# Binding a mixed acidic and apolar surface on rubrerythrin

This site on rubrerythrin from Actibacterium mixes acidic side chains with exposed apolar ones, spread over helices and an adjoining loop. Carboxylates are costly to take out of water unless they gain polar partners, while apolar groups need a closely fitting cover. A helical binder, here a 94-residue minibinder, has to meet both demands on one face.

Target sequence: MKNVEEFLVYAIRLEFDAAQRCDELAEVMESFDNKDCARLFRTLAKFARLHLEDAKNRGGFRDLPDWQTYDFKWPEGESPEAAEIWAADPMLAKVDALENALRSEKRSHDFYKHIRDTTTDPEIRALAREFVEEEAEHVAILEGWLRGEEVLPAA

Starting binder sequence: MKKLFKQLEKFKKLVAELEEFADNANSEDDIQEFDKEYRRLTKMELKYKIEVKNLMNRTDDEEEKEELKYIKAELRILWKRFVKIVKAFMARHQ

Predicted complex (target, then binder):
Amino acid sequence: MKNVEEFLVYAIRLEFDAAQRCDELAEVMESFDNKDCARLFRTLAKFARLHLEDAKNRGGFRDLPDWQTYDFKWPEGESPEAAEIWAADPMLAKVDALENALRSEKRSHDFYKHIRDTTTDPEIRALAREFVEEEAEHVAILEGWLRGEEVLPAA
Amino acid sequence: MKKLFKQLEKFKKLVAELEEFADNANSEDDIQEFDKEYRRLTKMELKYKIEVKNLMNRTDDEEEKEELKYIKAELRILWKRFVKIVKAFMARHQ
């Protein structure tokens, strides 16, 4: 990670992919009247779009690189989103959906944590720390929902 | 683009085959086979839809954009047909 602009491009791509995937999963669930899972995925897409807008706003008037898929150097060789299509079961149970959502949020958390722990740029480290804290909050919320501590928010 | 059109035709064929299977299905084994197949087709459609949307967002070629719009429209029609087939089968067999 060379600079703040590069960090923001990675964050933007990560959050965009997450929002897109969750919206597509929600459409599948809506088509088959799986209302609980549709609501969960629509909520997750909203969270990803808020992070996407935050990352874009921090980019502001910066000259962000116009990166294509081949420019990104993901730790596992592909975007974290690519592994989650297995959740595309129209009859997905609420518990299984929460487990899949939790796995996804942990991947995002680990991505930002890796940047926080390896960067030598104090500005990048501060931004990555903020995103780690946000993702950790989401993980804790999903873990609580999985334990039955809260009902899913209304869409 | 030839690959995406080939995938569209494959999906059309698989939906037609699923509909024929549904029309003739009566046994518990048939219900289980239908269950496996519609889940498989759901995953296939999702992957394909995401691929189409991603290419549409990245391409600057206007001819490619028009071809992708066509594929997207056809896929929407096929998805609606697929959902109707699955819902009707579920209603018939609980």

Every structure and outcome here is a computed prediction, and none is measured.

At the outset, binder helix 2 runs past the target's Gln20, Glu24, Leu25 and Glu27 and meets the stretch from Ile85 to Pro90. Binder helix 3 lies against target Val28, Ser31, Phe32 and Asp33. Each step is made on, and compared with, the best design so far, called the parent sequence. Substitutions always refer to the binder.

## The two contact helices

Step 1 combines p.Arg39Gln and p.Ile50Phe and scores far below the parent sequence. Gln39 still touches the target's loop residue Asp89 but cannot form the salt bridge that arginine makes. Phe50 leaves target Glu24, the isoleucine's partner, for Asp17, Gln20 and Arg21, while binder Leu46 picks up target Val28. A bulky ring may suit those polar neighbours poorly, though either substitution could account for the loss.

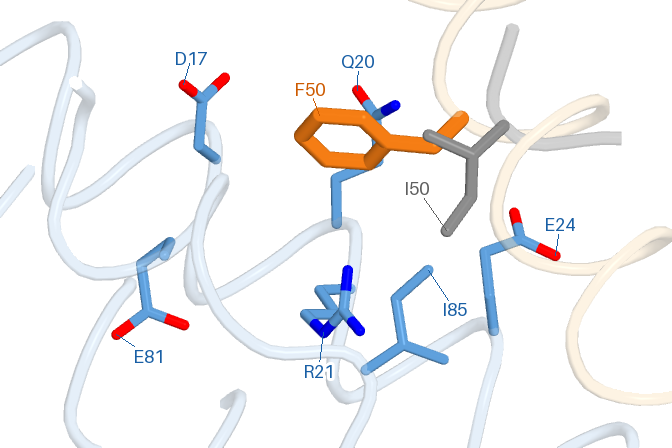
Close-up of p.Ile50Phe near target Asp17, Gln20, Arg21 and Glu24, with the old side chain gray, the new one orange and target residues blue. Here and below, any dashes link polar atoms that lie close in one sampled model; only those that persist from model to model count as bonds in the text.

Step 2, p.Met90Phe, leaves predicted affinity about level. The methionine, on helix 3, only grazes target Met91, and the phenylalanine finds no lasting partner. Binder Leu46 also loses touch with target Leu25. Position 90 seems too peripheral for a ring to add anything, and the parent sequence stays.

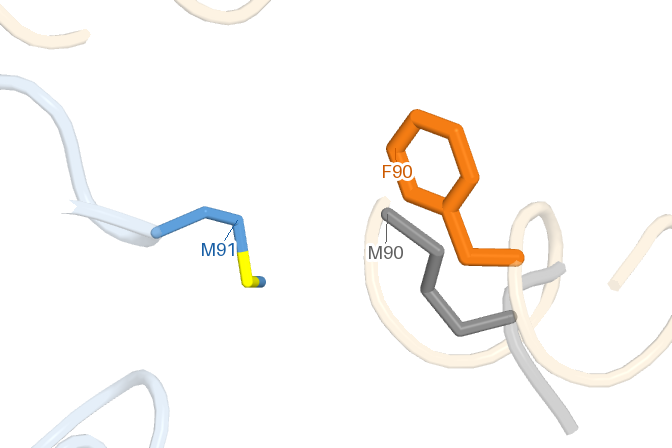
Close-up of p.Met90Phe with target Met91.

In step 3, p.Arg39Asn and p.Trp79Met bring a large predicted loss. The variant cannot be placed reliably on the target, so only the old contacts are known. Besides the salt bridge to target Asp89, it gives up an indole that covers target Val28, Ser31 and Phe32 and hydrogen-bonds to Ser31. Methionine has neither that flat surface nor a hydrogen-bond donor, a plausible cost that cannot be separated from the change at 39.

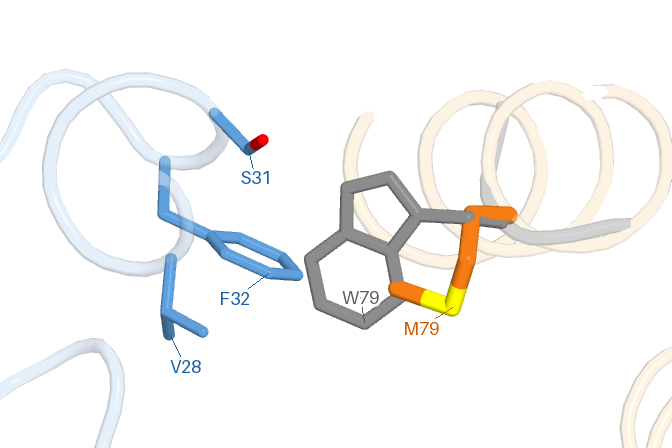
Close-up of p.Trp79Met, laid onto the parent's pose, with target Val28, Ser31 and Phe32.

Step 4 pairs p.Lys47Glu with p.Val83Met and ranks far worse. In the parent sequence, Lys47 rests on target Ile85, and Val83 on target Ser31 and Phe32; the variant's binding mode is uncertain. Glutamate brings negative charge toward an acidic surface, and methionine puts a longer chain where a compact one sits. Either could be responsible.

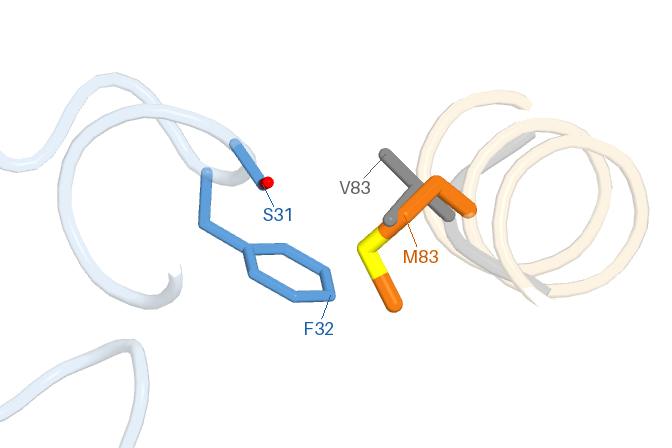
Close-up of p.Val83Met, laid onto the parent's pose, with target Ser31 and Phe32.

## Around target Phe32 and the Asp89 loop

With p.Phe82Thr alone in step 5, predicted affinity falls sharply. Binder Phe82 lies against target Phe32, whereas threonine keeps no consistent contact with the target. The smaller, more polar side chain probably leaves part of the target's ring uncovered.

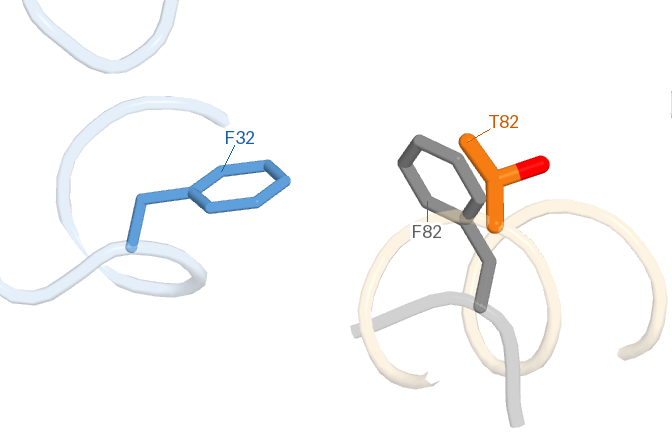
Close-up of p.Phe82Thr with target Phe32.

Step 6 makes p.Arg39Lys and p.Val86Tyr, and the result scores far below the parent sequence. No dependable arrangement of the complex emerges. Lysine keeps the charge that pairs with target Asp89 but changes its geometry, and tyrosine needs much more room than the valine touching target Phe32. This step alone cannot divide the loss between them.

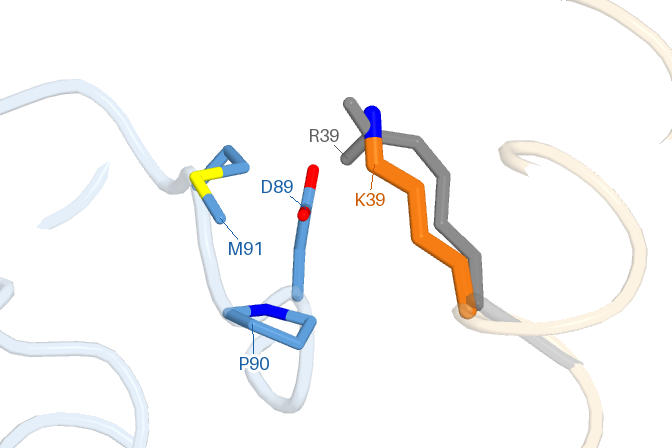
Close-up of p.Arg39Lys, laid onto the parent's pose, with target Asp89, Pro90 and Met91.

Step 7 introduces p.Lys43Tyr and p.Lys47His, with essentially no predicted change. Lys43 lies on target Trp86 and Ala88; the tyrosine keeps Ala88 and exchanges Trp86 for Ile85. His47 gives up the lysine's contact with Ile85 and merely brushes target Ala83. Tyrosine may be taking over the cover of Ile85, and the two positive charges appear dispensable in this combination. Neither substitution is carried forward.

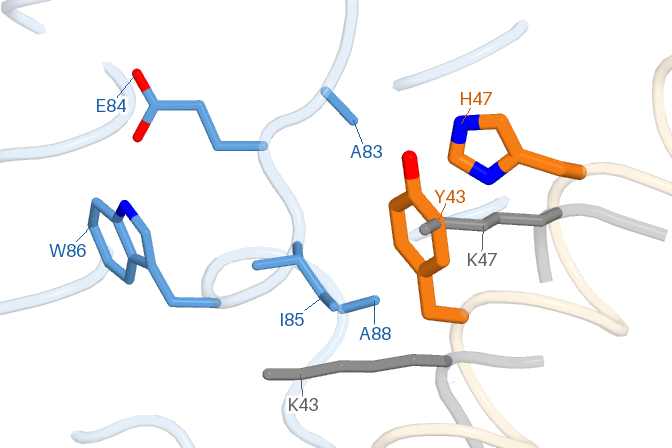
Close-up of p.Lys43Tyr and p.Lys47His with target Ala83, Ile85, Trp86 and Ala88.

For p.Phe82Gln in step 8, the predicted loss is large. The ring that meets target Phe32 is gone, and the binder has no well-defined position. Glutamine is longer than threonine yet fares poorly too, which suggests a need for a large apolar surface at 82, perhaps also to support the binder's own fold.

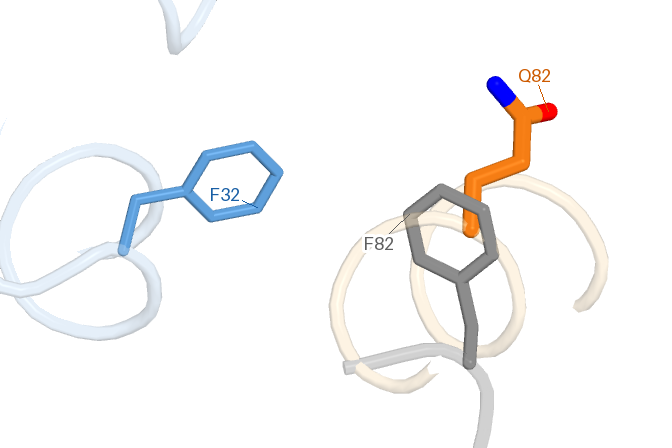
Close-up of p.Phe82Gln with target Phe32.

Step 9, p.Arg58Ser together with p.Val86Phe, ranks far worse than the parent sequence. Arg58 has only a glancing contact with target Gln68, while Val86 sits directly on target Phe32. Crowding by the new ring is a reasonable guess, consistent with the tyrosine variant. However, there is no trustworthy complex to inspect, and both aromatic substitutions at 86 come with a second change.

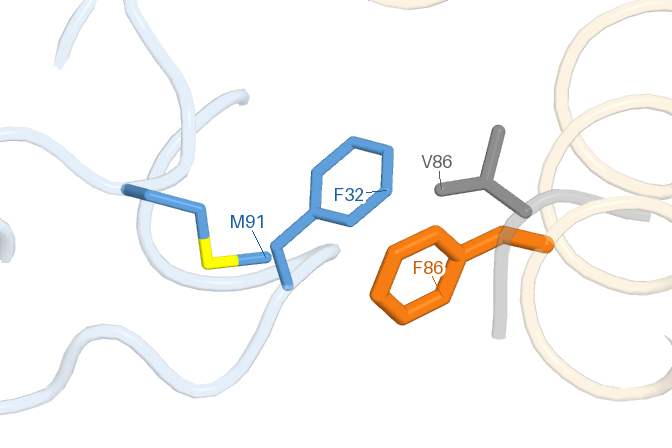
Close-up of p.Val86Phe, laid onto the parent's pose, with target Phe32 and Met91.

In step 10, p.Arg39Leu scores about even with the parent sequence, which is retained. Leucine replaces the salt bridge to target Asp89 with simple packing against that residue. Elsewhere, binder Arg58 gains a hydrogen bond to target Gln68, and binder Lys43 loses target Ala88. The salt bridge thus appears replaceable, so its absence is an insufficient explanation for steps 1 and 3.

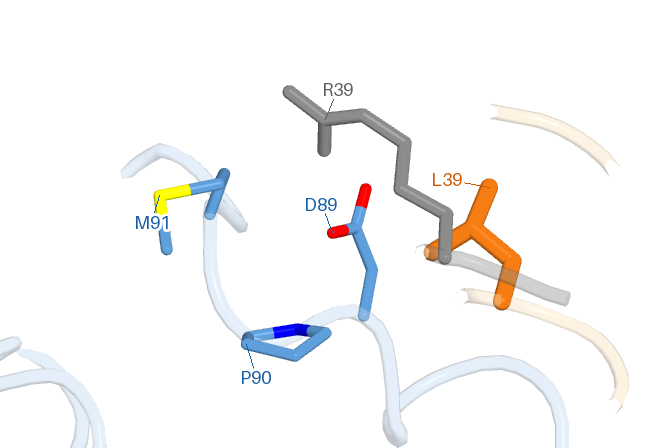
Close-up of p.Arg39Leu with target Asp89, Pro90 and Met91.

## The target's Glu24 helix and its neighbours

Step 11 combines p.Asn26Lys and p.Lys49Arg and gives a predicted gain. Binder position 26, in a loop, has no regular contact with the target before or after. Arg49 keeps the lysine's salt bridges to target Glu24 and Glu27, although the packing on Glu24 drops away, as does binder Lys43's contact with target Ala88. A guanidinium group may span the two carboxylates better, or the added charge at 26 may help at a distance. Neither is tested alone, and both enter the new parent sequence.

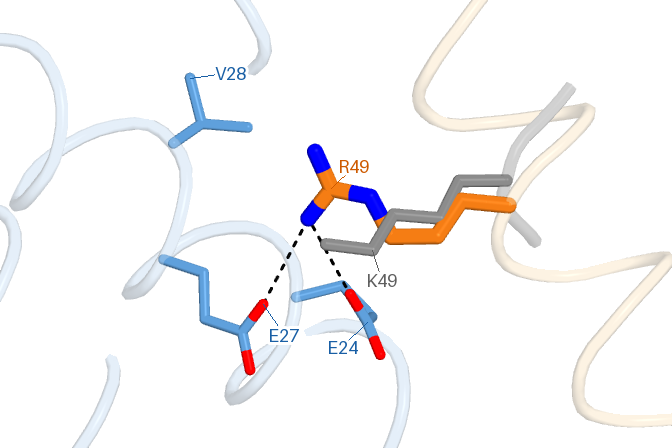
Close-up of p.Lys49Arg with target Glu24, Glu27 and Val28.

Step 12 tests p.Arg39Lys by itself, and predicted affinity falls steeply. In this parent sequence, Arg39 both packs on target Asp89 and forms a salt bridge with it; with lysine, the complex is no longer confidently modelled. Positive charge is evidently insufficient, and this substitution could explain step 6 without the tyrosine. The contacts do not reveal why leucine is tolerated and lysine is not.

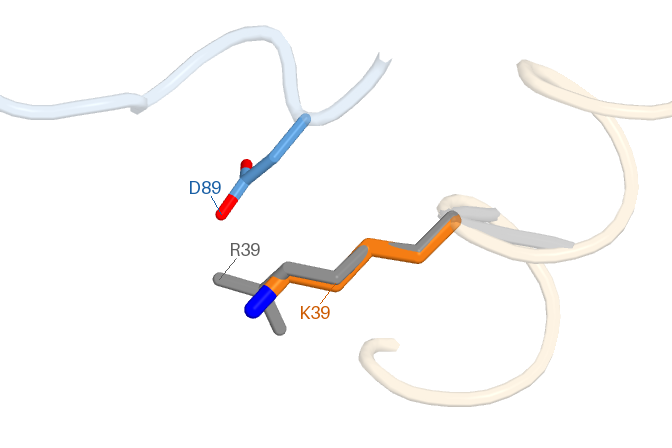
Close-up of p.Arg39Lys, laid onto the parent's pose, with target Asp89.

The p.Val86Ala variant of step 13 scores far below the parent sequence. It removes the methyl groups with which valine reaches target Phe32, and the predicted placement becomes unreliable. Alanine probably leaves a gap. Together with the less conclusive aromatic variants, this suggests that position 86 favors a side chain close to valine in size.

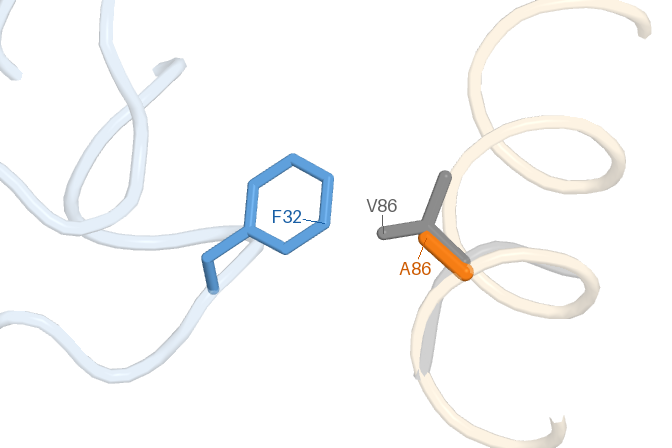
Close-up of p.Val86Ala, laid onto the parent's pose, with target Phe32.

Step 14 brings in p.Lys47Arg and p.Arg49His, for a large predicted loss. Arg47 stays on target Ile85, as the lysine does. His49 offers a hydrogen bond to target Glu24 in place of the salt bridges to Glu24 and Glu27, and binder Lys87 comes off target Phe32. The short, mostly neutral histidine is the likelier cause, since it leaves the acidic pair without this countercharge, but it is not tested separately.

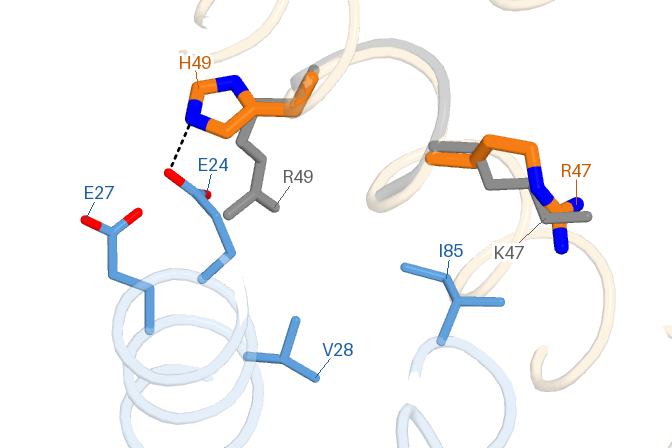
Close-up of p.Arg49His and p.Lys47Arg with target Glu24, Glu27, Val28 and Ile85.

With p.Leu46Phe in step 15, predicted affinity rises. The ring keeps leucine's contacts with target Glu24 and Leu25 and extends to Ile85 and Ala88, apparently filling the space between these two stretches of the target. Nearby, binder Lys43 gains target Ala88 and Asp89, and binder Arg39 shifts its packing from Asp89 to Met91. On helix 3, Lys87 loses its packing on target Phe32, and Met90 on target Met91. Phe46 joins the parent sequence.

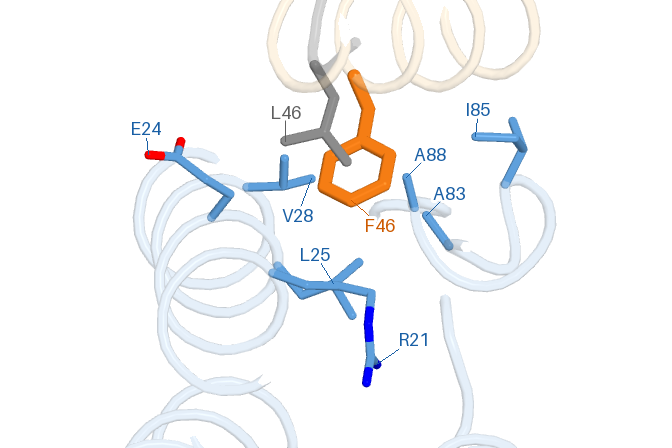
Close-up of p.Leu46Phe with target Glu24, Leu25, Ile85 and Ala88.

Step 16, p.Phe46Ile, ranks worse. Isoleucine keeps target Ala88 and touches Val28 but loses Glu24, Leu25 and Ile85. Binder Thr42 gains target Val28 and Ala88, and Arg39 moves its packing from Met91 back to Asp89, while binder Lys43 and Lys53 lose packing on target Asp89 and Gln20, respectively. Like leucine, isoleucine seems too small to span what the ring covers, so Phe46 stays.

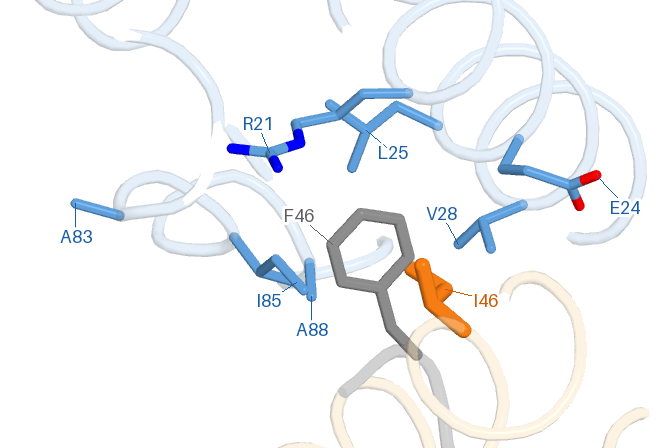
Close-up of p.Phe46Ile with target Glu24, Leu25, Val28, Ile85 and Ala88.

## The resulting interface

The best design overall comes from step 15 and carries p.Asn26Lys, p.Leu46Phe and p.Lys49Arg. It ranks better than the starting binder, and its interface is predicted with confidence.

Final binder sequence: MKKLFKQLEKFKKLVAELEEFADNAKSEDDIQEFDKEYRRLTKMEFKYRIEVKNLMNRTDDEEEKEELKYIKAELRILWKRFVKIVKAFMARHQ

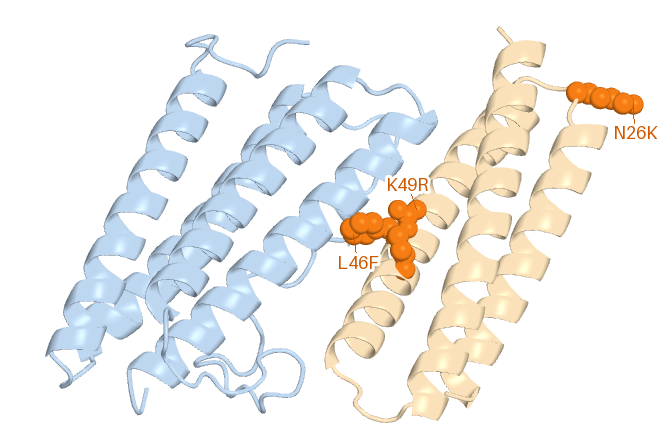
The whole final complex, with the target pale blue, the binder pale orange and side chains that differ from the start as orange spheres.

## What this target wants from a binder

The predictions favor a close apolar cover over target Phe32, supplied by binder Tyr38, Trp79, Phe82, Val83 and Val86. The evidence is firmest for a large apolar side chain at 82 and for valine over alanine at 86. Trp79 and Val83 are sensible to keep, though they are only changed in paired substitutions. At binder position 46, phenylalanine is favored over leucine and isoleucine, probably because it links target Leu25 with Ile85 and Ala88.

Around that core, the modelled interface pairs long basic side chains with the target's acids: Arg49 with Glu24 and Glu27, Lys53 with Glu24, and Lys87 with Asp33. The latter two pairings are untested, and the gain with Arg49 is shared with Lys26. Facing target Asp89, position 39 accepts arginine or, in the starting design, leucine. Positions 43 and 47 tolerate tyrosine and histidine together, and a ring at 90 adds nothing.

The predictions argue most directly against threonine or glutamine at binder position 82, alanine at 86, lysine at 39 and, less strongly, isoleucine at 46. On the weaker evidence of paired substitutions, they also discourage glutamine or asparagine at 39, glutamate at 47, histidine at 49, and bulky rings at 50 or 86.